Biochemist: The target is a polymerase beta nucleotidyltransferase domain-containing protein from Cyanophyceae, with this sequence: MQSYILGARAREKVQLAQLKQRQNQGLEIAKQAAKLLRQEFGATRVILFGSMLKPHIHKNSDIDLAVWNLPKSDYFQAVGKLQGLSEFEIDLIEPDKAPAYIIEAIAQGIEI

The starting minibinder is: MILRLFKRTAELIDDEGRVHVMPVQDGINIVSYLMRKYLGRNPEWRREIRELVNRVRSLSDGEAIEIDIEELEELLRRQ

Structure prediction before any mutation:
């Protein structure tokens, strides 16, 4: 009984560490995405929000970014390029088209 | 807005007629993003993307798959 419990706790600790490492990777990818949006597409403001800012992420957690002053004609070019940065799914949100619950989530985000 | 997928490149033609050329994978990523946006985690959309990739690989030089992004969004929204 004790040996099984110690083994289960060790497996859980490894899993939590892997999710933390993945979260750190997601934060770095988000910063790269924000830089790309500013430098290549002229965006003026990028906010990271959503699950990447939670204490614990899920294996399938997305990177949620809100972007200001991205020309409308460039939106899909930006989407295509951002998704090529990593295996993380990136959701690119234009605040002027977002529903109220997304606007509230963005308000709890961090500028990057 | 019109997305054209060629064997190795993609063209995105905006509403003003300007053409942006990108690697074909960037174009496929746009379609994948739209399908994920409207269909969620349903594994059916991954099958659709796999079929799209197979069609792109089968293109001859100069052939293209043309996608109207607004029409695709309308179709996906109704799913």
């Amino acid at each position: 009984m004790q040996s099984y419990i110690l083994g289960a706790r060790a497996r859980e600790k490894v899993q939590l560490a892997q999710l933390k490492q993945r979260q750190n990777q997601g934060l770095e990818i988000a910063k790269q995405a924000a830089k790309l949006l500013r430098q290549e597409f002229g965006a003026t403001r990028v906010i990271l929000f959503g699950s990447m800012l939670k204490p614990h992420i899920h294996k399938n957690s997305d990177i949620d970014l809100a972007v200001w002053n991205l020309p409308k004609s460039d939106y899909f070019q930006a989407v295509g390029k951002l998704q090529g940065l990593s295996e993380f799914e990136i959701d690119l949100i234009e605040p002027d088209k977002a529903p109220a619950y997304i606007i509230e989530a963005i308000a709890q985000g961090i500028e990057i | 807005m019109i997305l054209r997928l060629f064997k190795r490149t993609a063209e995105l033609i905006d509403d003003e007629g300007r053409v942006h050329v990108m690697p074909v994978q960037d174009g496929i990523n746009i379609v994948s993003y739209l399908m994920r946006k409207y269909l969620g985690r349903n594994p059916e959309w991954r099958r659709e993307i796999r079929e799209l990739v197979n069609r792109v690989r089968s293109l001859s030089d100069g052939e293209a798959i043309e996608i109207d992004i607004e029409e695709l969004e309308e179709l996906l929204r109704r799913q």

Structural biologist: All structures and effects on binding here are computed by a model rather than measured.

Biochemist: The first step changes the binder's Met22 to Tyr and Ile69 to Met. What happens?

Structural biologist: Predicted binding is greatly reduced, so the starting design remains our baseline. Met22, on strand 3, only grazes target Gln77, while Ile69, on helix 3, rests against target Phe76. The model cannot place the variant reliably, so its contacts are unknown, and either change could be responsible.

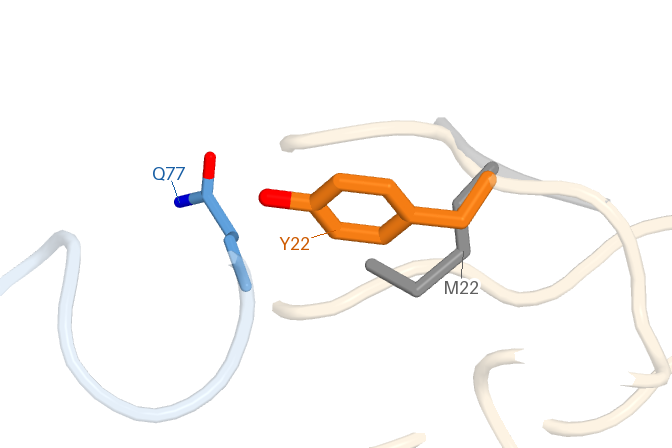
Met22 to Tyr near target Gln77, overlaid on the earlier design's pose, with the old side chain gray, the new one orange and the target blue. In every panel, a dashed line is a polar contact in that particular model; the description keeps to bonds found in a majority of the models.

Biochemist: What about Arg36 to Ile, on binder helix 1?

Structural biologist: That design is far less likely to bind, by the model. Arg36 forms salt bridges with target Asp62, Glu89 and Asp91, and hydrogen-bonds to the backbone of target Ile90. With isoleucine, no convincing complex emerges, probably because a short hydrocarbon offers this acidic patch neither positive charge nor a hydrogen bond donor.

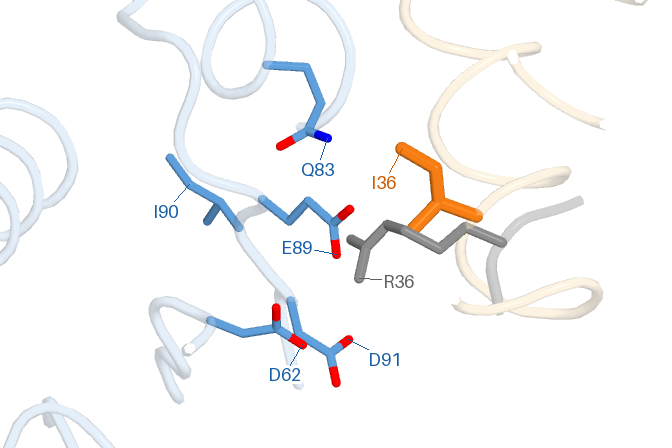
Arg36 to Ile, with target Asp62, Gln83, Glu89, Ile90 and Asp91.

Biochemist: And Ile30 to Trp, on the same helix?

Structural biologist: Predicted binding falls sharply. Ile30 makes a hydrophobic contact with target Phe76, whereas the variant has no dependable placement. Tryptophan is hydrophobic too, but its rigid double ring may be too large for the space.

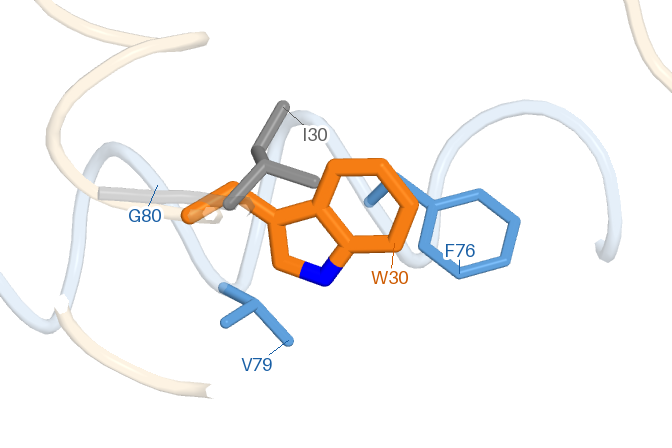
Ile30 to Trp, beside target Phe76, Val79 and Gly80.

Biochemist: How does Asp26 to Glu fare?

Structural biologist: Predicted binding is improved, and this becomes the baseline. Asp26, on helix 1, lies against target Gly80. Glutamate keeps that contact and also reaches target Lys81, forming a salt bridge. The charge is the same, so the extra methylene probably helps by bringing the carboxylate within range of the lysine.

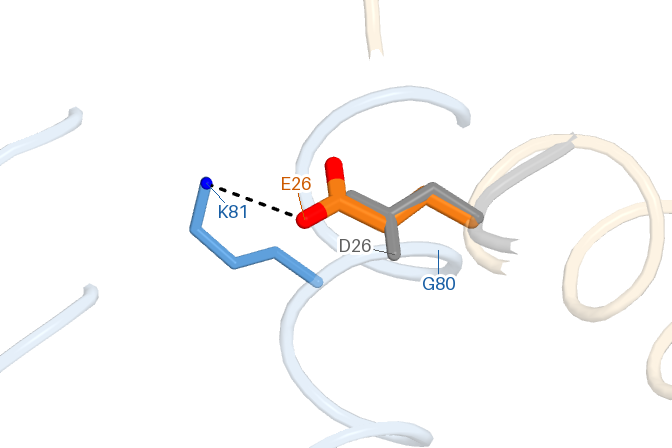
Asp26 to Glu, with target Gly80 and Lys81.

Biochemist: The next step pairs Tyr33 to Lys with Glu73 to Asn. What follows?

Structural biologist: By the model, the pair makes binding much less likely. Binder Tyr33 sits against target Tyr75 and Val79, hydrogen-bonding to Tyr75 and the backbone of target Leu92. Binder Glu73, on helix 3, merely brushes target Phe76. The variant's position is uncertain. I suspect the loss of the tyrosine, though this step cannot separate the changes.

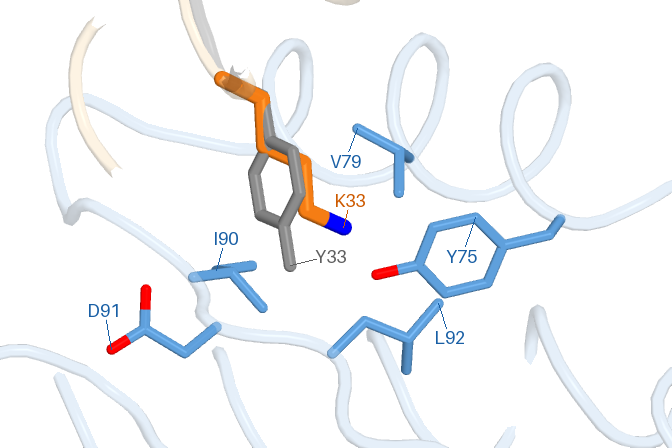
Tyr33 to Lys, overlaid on the earlier pose, with target Tyr75, Val79, Ile90, Asp91 and Leu92.

Biochemist: What does Glu26 to Tyr do?

Structural biologist: It greatly reduces predicted binding, so Glu26 stays. The model finds no trustworthy arrangement for the complex. Neutral tyrosine cannot replace the salt bridge to target Lys81, and its ring may crowd the target helix at Gly80, where the slimmer aspartate and glutamate both fit.

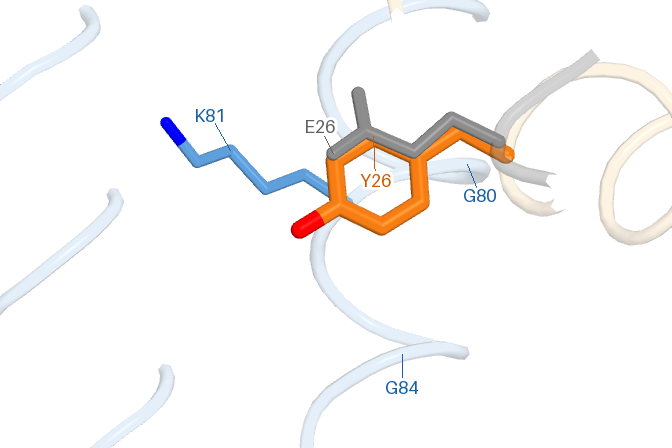
Glu26 to Tyr, near target Gly80, Lys81 and Gly84.

Biochemist: And Tyr33 to Ile together with Arg36 to Ser?

Structural biologist: This variant is much less likely to bind, by the model, and its contacts cannot be read reliably. Isoleucine lacks the hydroxyl that links Tyr33 to target Tyr75 and Leu92, and serine lacks the reach and charge that Arg36 brings to the target's acidic patch. Both losses plausibly matter.

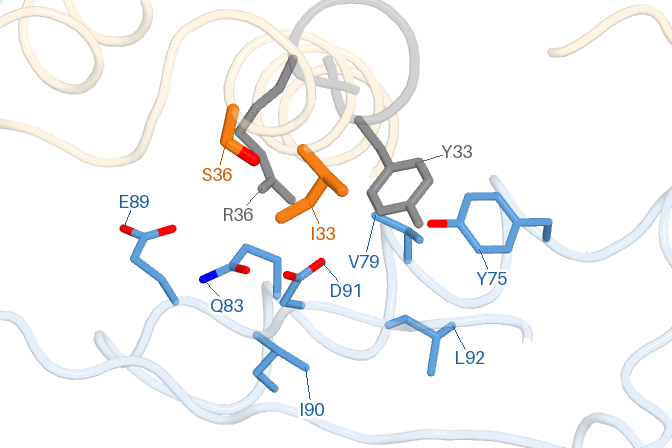
Tyr33 to Ile and Arg36 to Ser, with target residues including Tyr75, Val79, Glu89, Asp91 and Leu92.

Biochemist: What about His20 to Ser with Arg46 to Pro?

Structural biologist: Together they improve predicted binding, and both enter the baseline. His20, on strand 3, leans on target Gln77 and hydrogen-bonds to it, while serine hardly reaches it. Position 46, in helix 2, has no persistent target contact before or after. Binder Tyr33 also loses its packing against target Tyr75. The contacts do not explain the gain, and neither change can be credited alone.

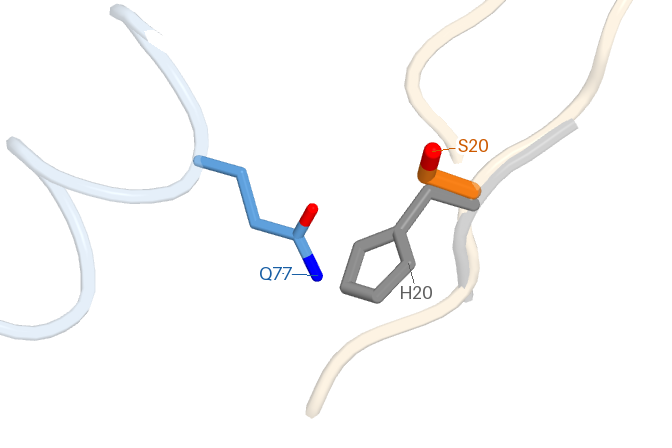
His20 to Ser, beside target Gln77.

Biochemist: How does Arg41 to Gln, in a binder loop, turn out?

Structural biologist: Predicted binding drops steeply. Arg41 has no consistent contact with the target in this baseline, yet the glutamine variant cannot be placed with confidence. Losing a positive charge near an acidic surface might matter, but the contacts at this step do not establish that.

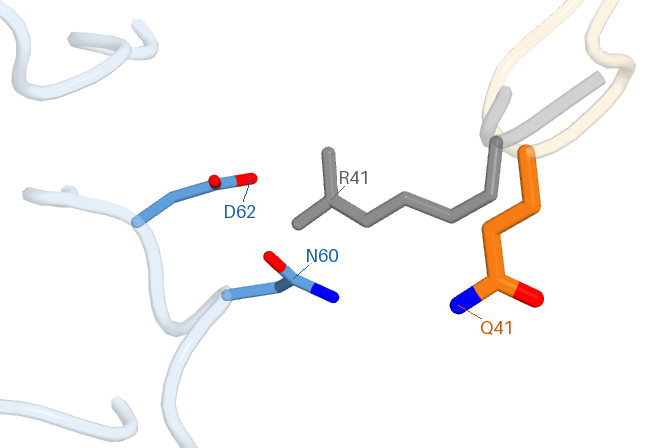
Arg41 to Gln, overlaid on the earlier pose, with target Asn60 and Asp62.

Biochemist: And Asn29 to Leu, on helix 1?

Structural biologist: The model makes it far less likely to bind. Asn29 nestles against target Gly80 and Gln83 and hydrogen-bonds to the Gly80 backbone. With leucine there is no well-defined complex. Glycine leaves the backbone accessible, and leucine, though similar in size to asparagine, has no polar group to engage it, which may explain the loss.

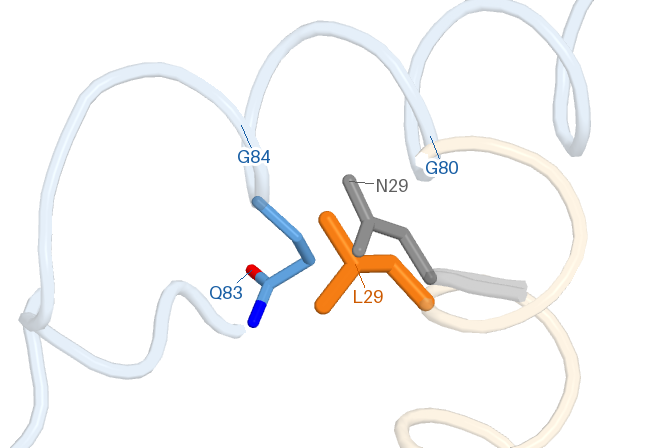
Asn29 to Leu, with target Gly80, Gln83 and Gly84.

Biochemist: What happens with Asn29 to Tyr plus Arg41 to Tyr?

Structural biologist: Predicted binding is again greatly reduced, with no reliable placement. A tyrosine ring probably cannot reproduce the close approach of Asn29 to target Gly80. Arg41 has no stable contact to lose, but replacing it alone is already costly, so either change may contribute.

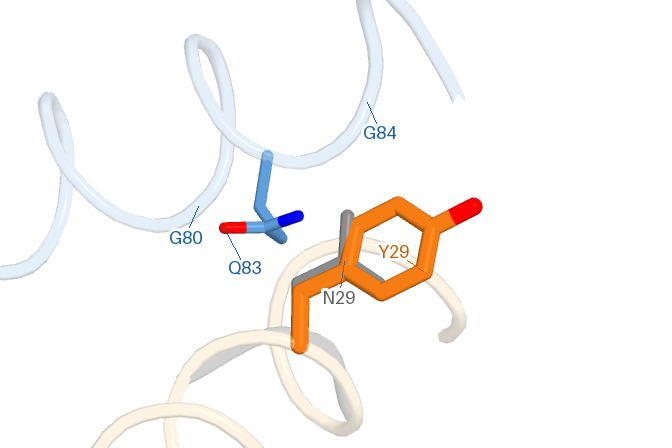
Asn29 to Tyr, near target Gly80, Gln83 and Gly84.

Biochemist: And Asn29 to Asp with Arg36 to Gln?

Structural biologist: Binding becomes much less likely, by the model, which leaves the new contacts unresolved. Aspartate keeps the shape of Asn29 but cannot donate a hydrogen bond to the backbone of target Gly80. Glutamine is polar but cannot form the salt bridges of Arg36 with target Asp62, Glu89 and Asp91. Either mismatch could be enough.

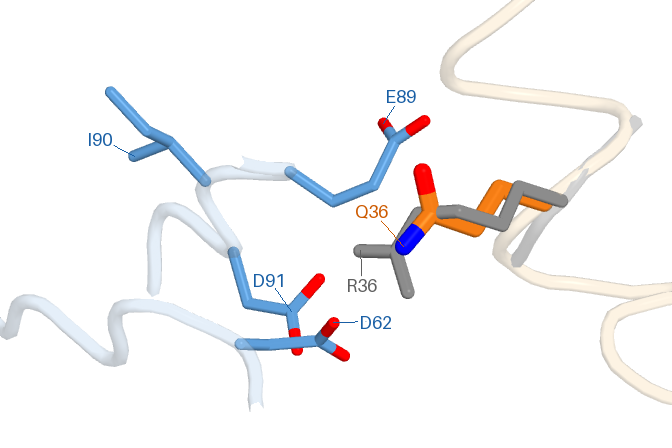
Arg36 to Gln, overlaid on the earlier pose, with target Asp62, Glu89, Ile90 and Asp91.

Biochemist: What does Leu72 to Phe do, on binder helix 3?

Structural biologist: It improves predicted binding and is carried forward. Neither side chain makes lasting contact with the target, so the interface offers no direct explanation. The larger ring might improve the binder's own packing, but that is conjecture.

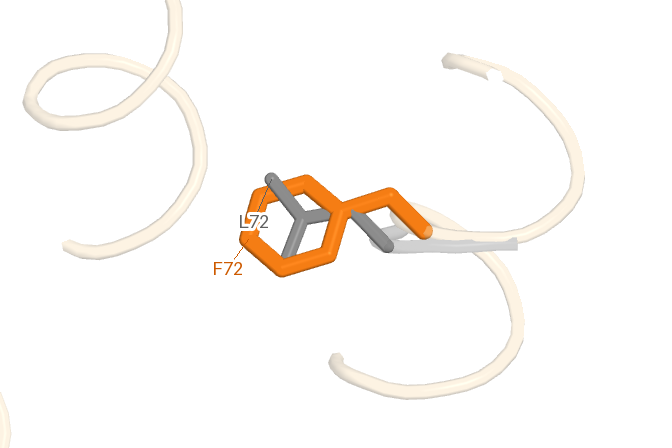
Leu72 to Phe, with no target residue close enough to be drawn.

Biochemist: How about Met22 to Leu with Pro43 to Lys?

Structural biologist: That design is more likely to bind, by the model, and becomes the baseline. Met22 by now rests against target Gln77, and leucine does the same. Loop position 43 has no regular target contact as either residue. With the contacts so alike, the source of the gain is unclear.

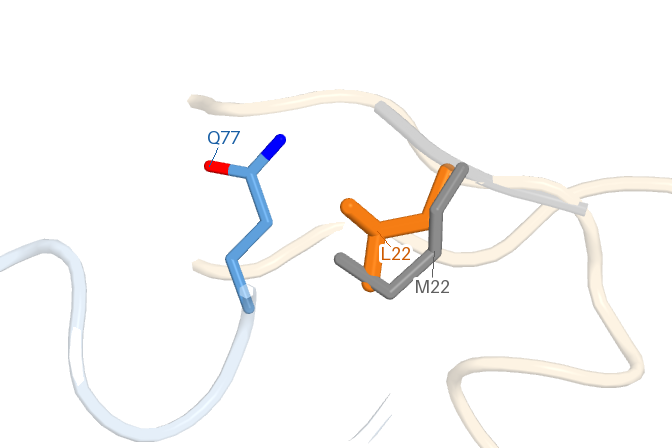
Met22 to Leu, beside target Gln77.

Biochemist: And Leu22 to Ser with Ile30 to Leu?

Structural biologist: Predicted binding is strongly reduced. Ser22 gives up the contact with target Gln77. Leu30 still meets target Phe76 and adds Val79, but binder Asn29 loses its hydrogen bond to the backbone of target Gly80. Either the smaller side chain at 22 or the different branching at 30 might shift how helix 1 sits.

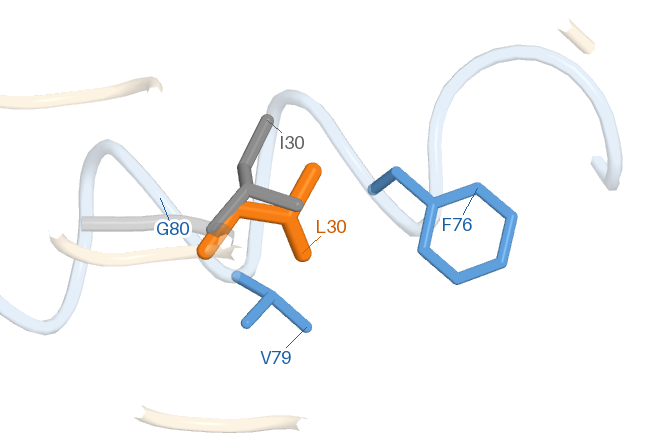
Ile30 to Leu, with target Phe76, Val79 and Gly80.

Biochemist: What about Met1 to Lys, at the binder's amino terminus?

Structural biologist: It is far less likely to bind, by the model, so Met1 stays. Methionine lies against target Ser73 and Phe76. Lysine trades that packing for a hydrogen bond to the Ser73 backbone, and binder Ser20 gains one to target Gln77. These polar contacts apparently do not make up for the lost hydrophobic cover on Phe76.

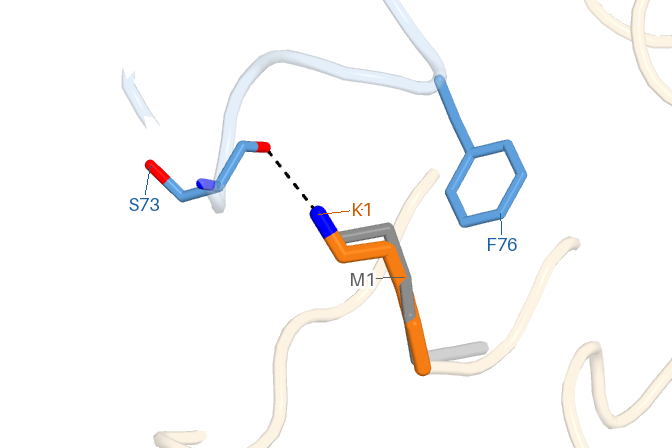
Met1 to Lys, near target Ser73 and Phe76.

Biochemist: Which design is best overall?

Structural biologist: The one carrying His20 to Ser, Met22 to Leu, Asp26 to Glu, Pro43 to Lys, Arg46 to Pro and Leu72 to Phe. Its predicted binding is greatly improved over the start, and its interface is modelled with confidence. Its sequence is: MILRLFKRTAELIDDEGRVSVLPVQEGINIVSYLMRKYLGRNKEWPREIRELVNRVRSLSDGEAIEIDIEEFEELLRRQ

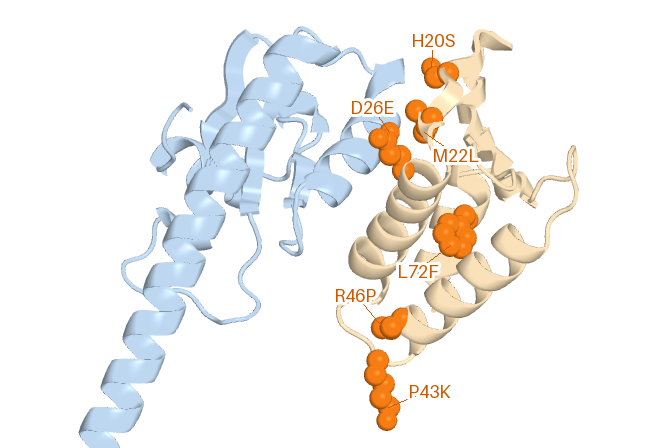
The whole final complex, with the target pale blue, the binder pale orange and side chains that differ from the start as orange spheres.

Biochemist: So what does this target want from a binder?

Structural biologist: The predictions favor hydrophobic side chains around target Phe76, supplied in the final design by Met1, Leu12, Ile30, Leu34 and Ile69, with Leu12 and Leu22 against target Gln77.

Along binder helix 1, they favor an acid at 26 long enough to reach target Lys81, and a compact hydrogen bond donor at 29 for the backbone of target Gly80. Tyrosine suits 33, where it contacts target Val79 and Gln83 and hydrogen-bonds to Tyr75 and the Leu92 backbone.

They also favor arginine facing the acidic patch. In the final complex, binder Arg36 pairs with target Glu89, while binder Arg41 pairs with target Asp62 and hydrogen-bonds to the backbone of target Asn60, which may explain its earlier sensitivity.

The predictions argue against bulky rings at 26 or 30, a nonpolar side chain at 29, neutral replacements at 36 or 41, and giving up packing around target Phe76 in exchange for hydrogen bonds.